The target is an ImmA/IrrE family metallo-endopeptidase from Nocardiaceae: MRAAWTTDGIYLDRALGQAARRCALTHEIVHLERGPVPRNPVLAAAEERIVADIAARRLIPLRSLLDAFMWAKPTNHHDLADELWVDVPTLRIRLSGLDRHEVAELNRAIDRRWPWHID

The starting binder is a nanobody (VHH): EVQLVESGGGLVQAGESLRLSCAASGSISIYNSLGWYRQPPGKQREGVAAINSADSIEYAESVKGRFAISKANAKNTVYLQMNSLRPEDTAVYYCKVKLGELSYWGQGTQVTVSS

Here is the predicted structure of the unmutated complex.
């Protein structure tokens, strides 16, 4: 377990790098805000997905994502995650959670800066 | 991280048709480019067809008029309809999706066109 919420506070795994610590802390803060996880395994899994999505959105605002694609132009998840100061799992959650409005804005910005071509 | 699985390849005679499918494990609507690439035996991988988020389409000159790319966002699937196949179309066909410069590739499906 990378982090845990306890009655004594939030514990973080000492082996985590800075970006992973930032992500783990934010994830646990979201848990604290939302309250105890349900005991039912199905409901617990659903709650974890909600928490992960909220945390990823806090860590990676759409503006930060747009700026990374427009200026840093990363070619892999690790470089993009480094640019955004998050771990790859958090980045993956953020990308999978993009809504239609966010997708349209992101694609418009990328296409305007670098016109699309087959290659 | 999206997973892409191509299907629909096989052995056909020249002049016949095949339809390739690329099933994605997640939404394809987030990608600004979806495309098909192929690697002929002993040659470098080359672009075949691509479709962007605005449904603009580009084809390699060698396949124009014979191949058609399409997508079904609801099914998270990209298609390549290949008509009037020729022996030179023999290759491993790969699906690719892009978000900016981030690229994700499928494992490929073999297409063999005999004369």
């Amino acid at each position: 377990m990378r982090a845990a919420w306890t009655t004594d506070g939030i514990y973080l795994d000492r082996a985590l790098g800075q970006a992973a610590r930032r992500c783990a802390l934010t994830h646990e803060i979201v848990h604290l805000e939302r309250g105890p996880v349900p005991r039912n395994p199905v409901l617990a899994a659903a709650e974890e997905r909600i928490v992960a999505d909220i945390a990823a959105r806090r860590l990676i605002p759409l503006r930060s994502l747009l700026d990374a694609f427009m200026w840093a132009k990363p070619t892999n998840h690790h470089d993009l995650a480094d640019e955004l100061w998050v771990d790859v799992p958090t980045l993956r959650i953020r990308l999978s959670g993009l809504d239609r409005h966010e997708v349209a804005e992101l694609n418009r910005a990328i296409d305007r800066r670098w016109p699309w071509h087959i290659d | 991280e999206v997973q892409l699985v191509e299907s629909g390849g096989g052995l056909v005679q020249a002049g016949e048709s095949l339809r390739l499918s690329c099933a994605a494990s997640g939404s394809i609507s987030i990608y600004n480019s979806l495309g098909w690439y192929r690697q002929p035996p002993g040659k470098q991988r080359e672009g075949v067809a691509a479709i962007n988020s605005a449904d603009s389409i580009e084809y390699a000159e060698s396949v124009k008029g014979r191949f058609a790319i399409s997508k079904a966002n609801a099914k998270n699937t990209v298609y390549l309809q290949m008509n009037s196949l020729r022996p030179e179309d023999t290759a491993v066909y790969y699906c690719k999706v892009k978000l900016g410069e981030l690229s994700y590739w499928g494992q490929g499906t073999q297409v063999t066109v005999s004369s």

The site combines helical residues of the target, including Phe69, His77, Asn107 and Ile110, with a loop around Thr75 and a tail running from Trp114 to Asp119. The nanobody's CDR3 lies against Phe69 and His77, CDR1 reaches Asn107, and CDR2 meets the tail. Numbering is sequential along each chain and follows no antibody scheme. All structures and outcomes here are computed predictions, untested by experiment. Each step mutates the parent, the best nanobody so far.

The first step puts aspartate in place of Ser53, a CDR2 residue resting against target Asn107. The variant ranks far lower, and no reliable binding mode is found. A plausible cause is repulsion between the new carboxylate and the target's nearby Asp111.

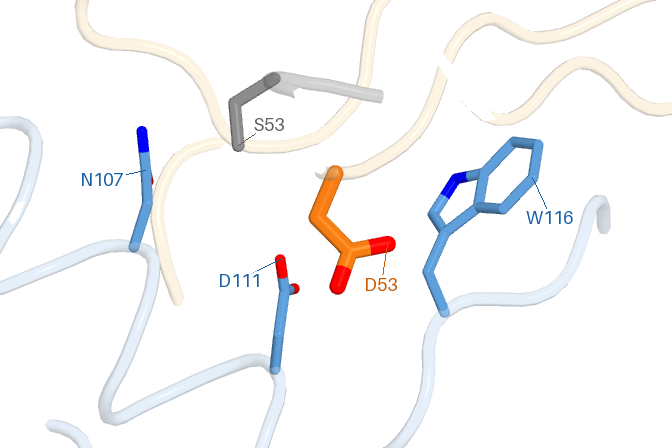
Aspartate (orange) in place of Ser53 (gray), overlaid on the parent's pose, with target Asn107, Asp111 and Trp116 (blue). These views use one predicted model apiece and draw its polar contacts as dashes; only those that persist from model to model count as bonds in the text.

Next comes methionine in place of Leu102, which in CDR3 touches target Phe69, Thr75, Asn76 and His77. The mutation is predicted to be beneficial and is carried forward. Methionine keeps those neighbors and adds target Pro74 and Leu80, suggesting that its longer, flexible chain fills this pocket better than branched leucine. Elsewhere, binder Ser33 now hydrogen-bonds to the backbone of target Trp116.

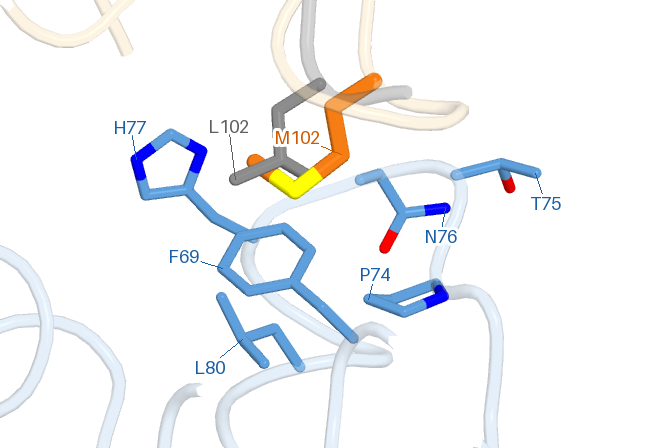
Methionine in place of Leu102, with target Phe69, Pro74, His77 and Leu80.

Alanine in place of Ser29 is then paired with leucine in place of Met102. The serine's backbone hydrogen-bonds to target Asn107, while the methionine occupies the pocket just described. The pair ranks worse than the parent. Ala29 only grazes the target, and Leu102 gains a backbone hydrogen bond to target Pro74 but loses His77 and Leu80. Poorer pocket filling would agree with the previous step, though alanine may contribute.

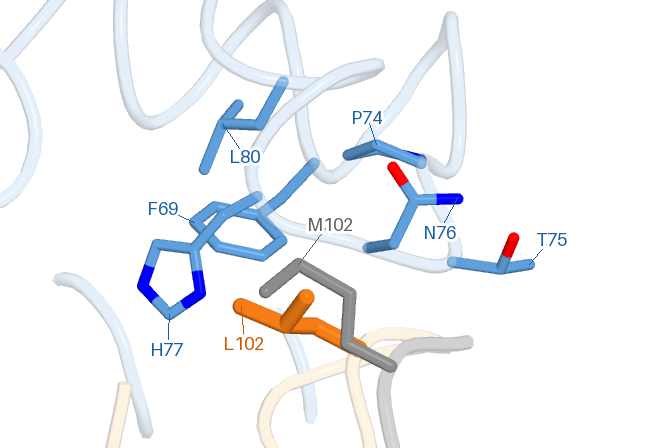
Leucine in place of Met102, with target Phe69, Pro74, His77 and Leu80.

The following step places threonine at Asn52, which lies against target Trp116, and glutamate at Leu99, which contacts target Phe69, Leu106 and Ile110. Together they are predicted to be strongly deleterious, leaving no dependable model of the complex. Burying a charge among hydrophobic side chains is probably costly, but the two effects cannot be separated.

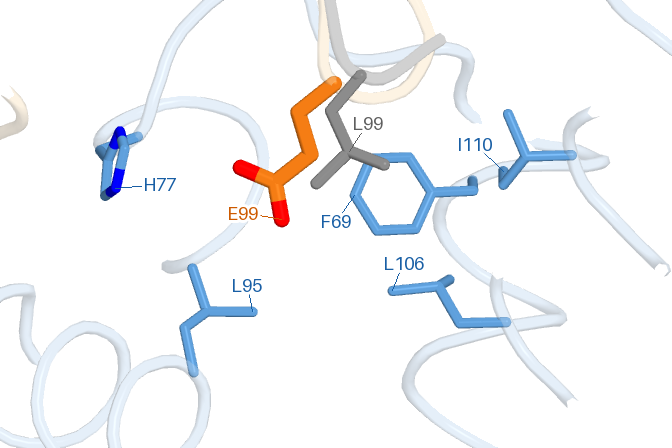
Glutamate in place of Leu99, overlaid on the parent's pose, with target Phe69, Leu106 and Ile110.

Isoleucine in place of Asn52, beside target Trp116, comes with methionine in place of Tyr59, which only brushes target Ile118. This variant is far inferior by the score and cannot be placed with confidence. A branched hydrophobic residue may fit poorly beside the tryptophan, or losing the tyrosine may disturb the nanobody itself.

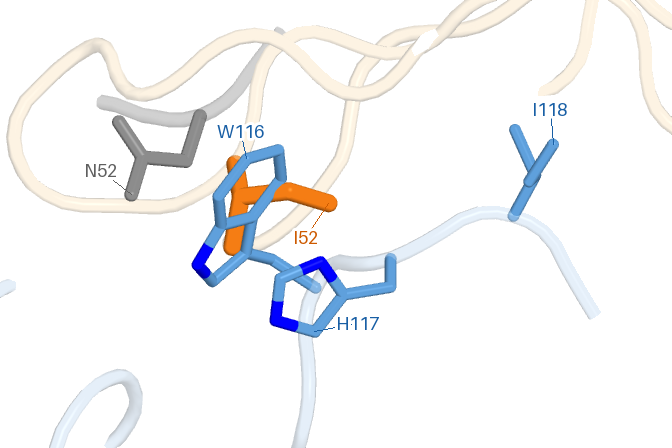
Isoleucine in place of Asn52, overlaid on the parent's pose, with target Trp116, His117 and Ile118.

Glutamine in place of Glu101 alters a CDR3 residue that touches target Lys73, Thr75 and Trp114, hydrogen-bonding to the tryptophan. The mutation is predicted to be neutral, and the parent stays. Gln101 makes only glancing contact with the target loop, so the glutamate's charge and hydrogen bond appear dispensable.

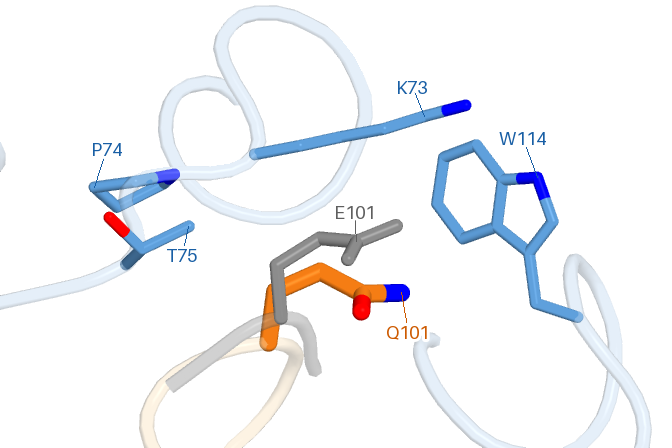
Glutamine in place of Glu101, with target Lys73, Pro74, Thr75 and Trp114.

Serine in place of Glu101, the partner of target Trp114, is combined with phenylalanine in place of Met102, in the pocket by target His77. The combination ranks lower. Ser101 touches target Trp114 and hydrogen-bonds to the backbone of Pro74, while Phe102 retains all of methionine's neighbors. The contacts do not explain the decline, though a rigid ring may fit less comfortably.

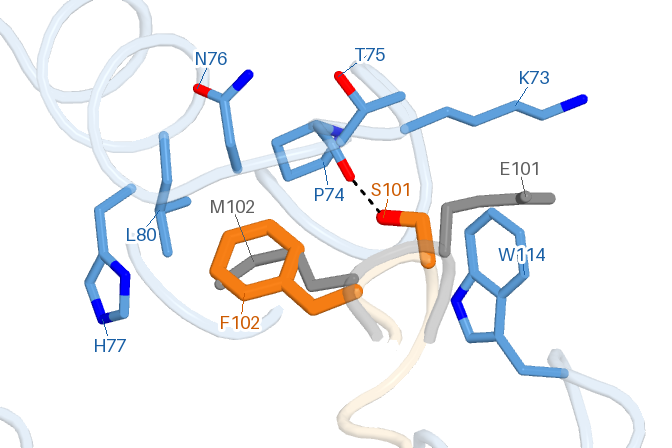
Serine in place of Glu101 and phenylalanine in place of Met102, with target Pro74, His77, Leu80 and Trp114.

Another step introduces leucine in place of Glu58 and serine in place of Gly100. The glutamate lies along target Trp116, His117 and Ile118, hydrogen-bonding to the histidine and the isoleucine's backbone; the glycine skims target Ile110 and Trp114. The result ranks far worse, with no trustworthy bound structure. Leucine's side chain cannot make those hydrogen bonds, and serine may crowd or stiffen CDR3, so either could be responsible.

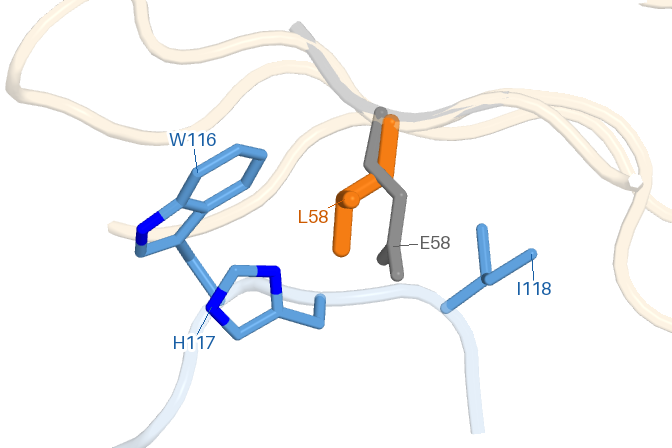
Leucine in place of Glu58, overlaid on the parent's pose, with target Trp116, His117 and Ile118.

Alanine in place of Ser29, whose backbone bonds to target Asn107, now accompanies threonine in place of Leu99, on the patch formed by target Phe69, Leu106 and Ile110. The predicted effect is severely deleterious, and the binding mode becomes uncertain. Threonine, shorter and more polar, probably covers the patch poorly, although its effect is not isolated.

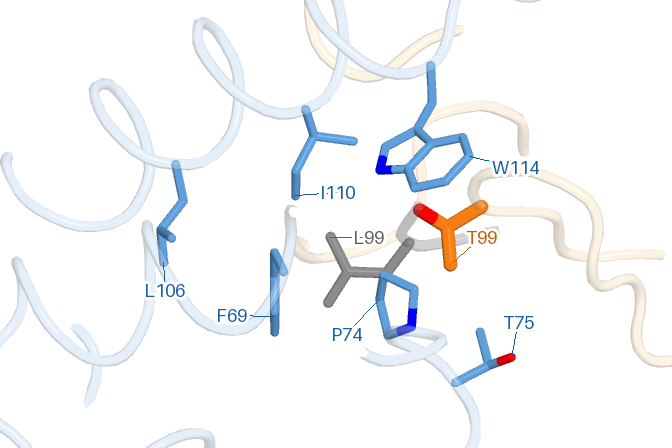
Threonine in place of Leu99, with target Phe69, Leu106 and Ile110.

The next variant has arginine in place of Ser33 and leucine in place of Ile51. The serine sits against target Trp116 and bonds to its backbone, whereas the isoleucine hardly reaches that residue. The variant is inferior by the score. Arg33 forms a salt bridge with target Asp111 but gives up the backbone bond, and Leu51 has no persistent target contact. Hydrogen bonds from binder Tyr37 to target Asp119 and from binder Glu58 to target His117 also disappear. The salt bridge seemingly cannot repay this disruption along the tail.

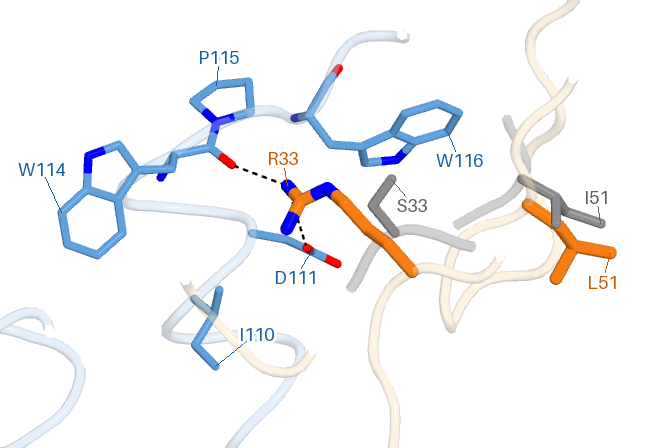
Arginine in place of Ser33 and leucine in place of Ile51, with target Asp111 and Trp116.

Lysine in place of Asn32, which touches target Ile110, is tried with leucine in place of Asn52, next to target Trp116. The design ranks much lower and yields no convincing complex. Both replacements are larger than asparagine, so crowding at either position is possible.

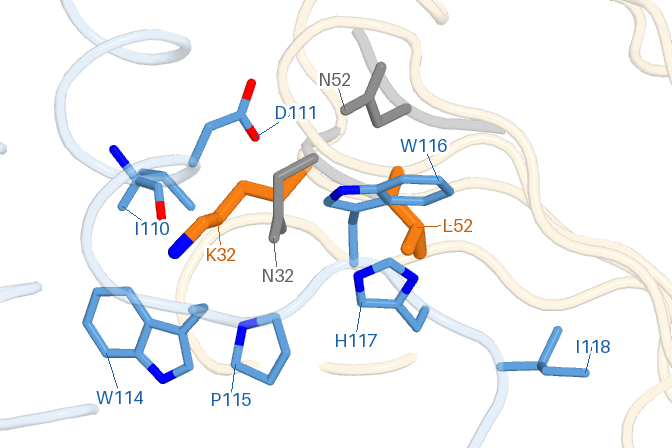
Lysine in place of Asn32 and leucine in place of Asn52, overlaid on the parent's pose, with target Ile110, Asp111 and Trp116.

Serine in place of Asn52, against target Trp116, is joined by glutamine in place of Glu101, against target Lys73, Thr75 and Trp114. This pair ranks higher, and both mutations enter the parent. Ser52 still touches target Trp116, and Gln101 rests on Trp114. Binder Asn32 gains hydrogen bonds to target Asp111 and the Trp114 backbone. Since glutamine alone is neutral, the gain probably comes from serine, by itself or in combination; its small size may let the tail settle closer.

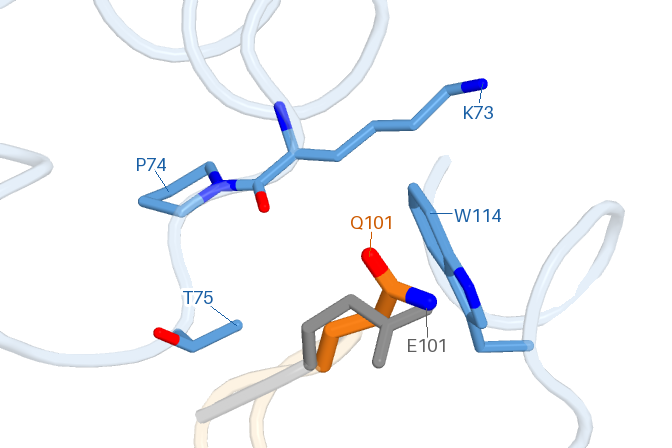
Glutamine in place of Glu101, shown with target Lys73, Thr75 and Trp114.

This parent then receives asparagine in place of Ser52, beside target Trp116, and phenylalanine in place of Met102, in the pocket by target His77. The variant ranks far worse, and its position on the target is unresolved. It differs from the earlier neutral Gln101 variant only by Phe102, which implicates the ring. Phenylalanine does stay in the pocket alongside Ser101, so its cost seems to depend on context.

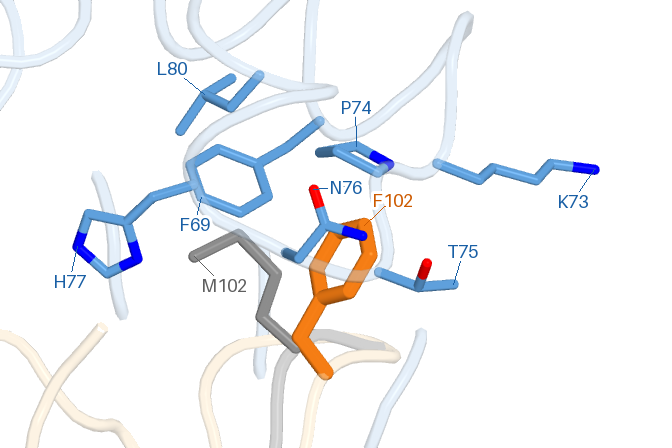
Phenylalanine in place of Met102, overlaid on the parent's pose, with target Phe69, Pro74, His77 and Leu80.

Tryptophan in place of Asn32 is coupled with isoleucine in place of Leu99. The asparagine touches target Ile110 and bonds to Asp111 and Trp114; the leucine covers target Phe69, Leu106 and Ile110. The mutations are predicted to be highly deleterious. Trp32 lies against target Ile110 and Trp114 without the hydrogen bonds, and Ile99 retains only target Phe69. Both losses may matter, and the second suggests that shape counts even between isomers.

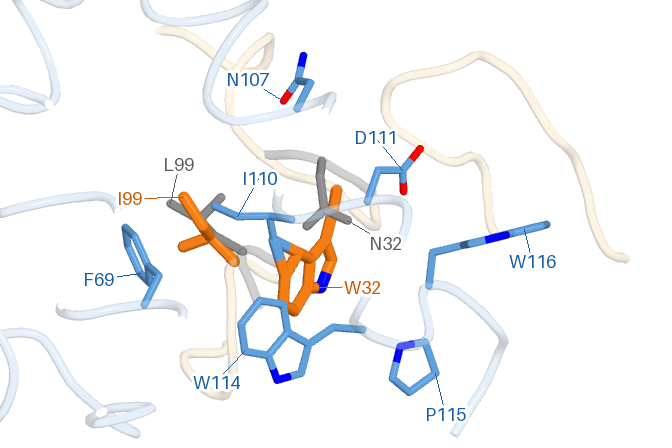
Tryptophan in place of Asn32 and isoleucine in place of Leu99, with target Phe69, Ile110, Asp111 and Trp114.

Histidine in place of Tyr59 and glutamate in place of Ser103 change residues that lightly touch target Ile118 and Thr75, respectively. The variant is superior by the score and becomes the parent. His59 remains peripheral, and Glu103 lies near target Asp119, a normally unfavorable pairing of like charges. Binder Lys98 gains a hydrogen bond to the backbone of target Pro115, but other contacts are lost, leaving no clear explanation for the improvement.

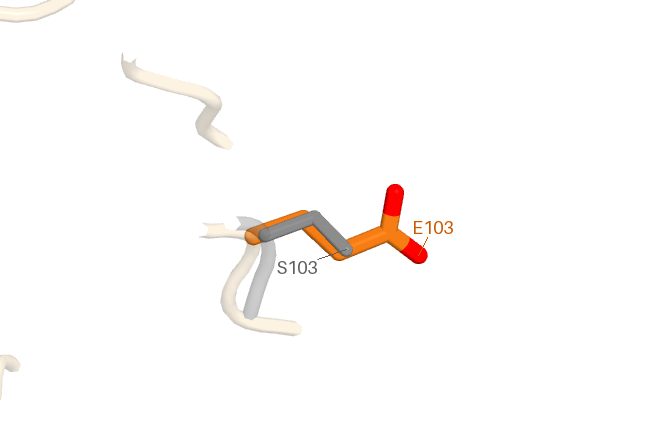
Glutamate in place of Ser103, with no target residue near enough to be drawn.

Leucine in place of Ser56, which touches target Trp116, is combined with tyrosine in place of Gly100, at the edge of target Ile110 and Trp114. The pair ranks far lower. Leu56 keeps its contact and Tyr100 lies against target Phe69, Ile110 and Trp114, but binder Asn32 loses its hydrogen bonds to target Asn107 and Asp111. Added bulk may push CDR1 away from its polar partners, though neither mutation is tested alone.

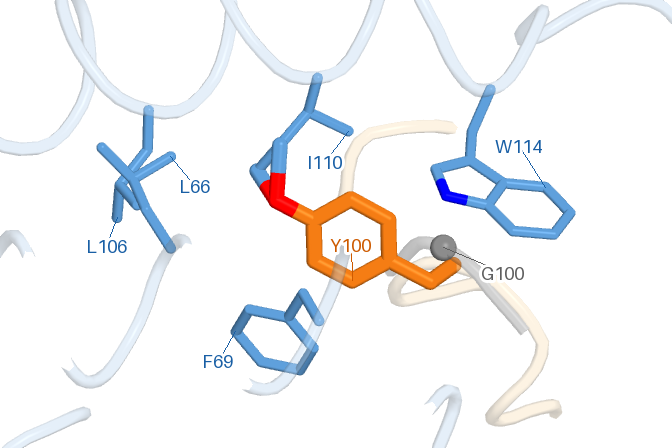
Tyrosine in place of Gly100, with target Phe69, Ile110 and Trp114.

The best design overall carries Ser52, His59, Gln101, Met102 and Glu103: EVQLVESGGGLVQAGESLRLSCAASGSISIYNSLGWYRQPPGKQREGVAAISSADSIEHAESVKGRFAISKANAKNTVYLQMNSLRPEDTAVYYCKVKLGQMEYWGQGTQVTVSS

It ranks far better than the starting nanobody, and its interface is predicted with moderate confidence.

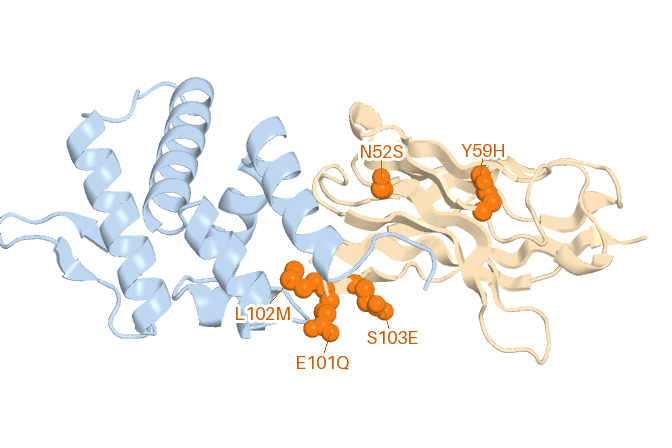
The final complex, with the target in pale blue, the binder in pale orange and side chains that differ from the start as orange spheres.

Against this target, the predictions favor well-fitted hydrophobic side chains in CDR3. Leucine at binder position 99 covers target Phe69, Leu106 and Ile110, while flexible methionine at 102 reaches Pro74, His77 and Leu80 and appears preferable to leucine or phenylalanine. Around the target's tail they favor compact polar binder residues: serines at 33, 52 and 56 against target Trp116, and asparagine at 32 bonding to target Asp111 and the Trp114 backbone. Binder Glu58 hydrogen-bonds to target His117 and Ile118, and binder Lys96, Lys98 and Tyr37 engage target Asp119.

Binder positions 59, 101 and 103 accept some change. The predictions disfavor aspartate at 53 and, on the less certain evidence of paired mutations, replacing Leu99 or Glu58 or adding bulk at 32, 33, 52, 56 or 100. They also disfavor gaining a salt bridge or extra packing at the expense of the hydrogen bonds that CDR1 and CDR2 already make.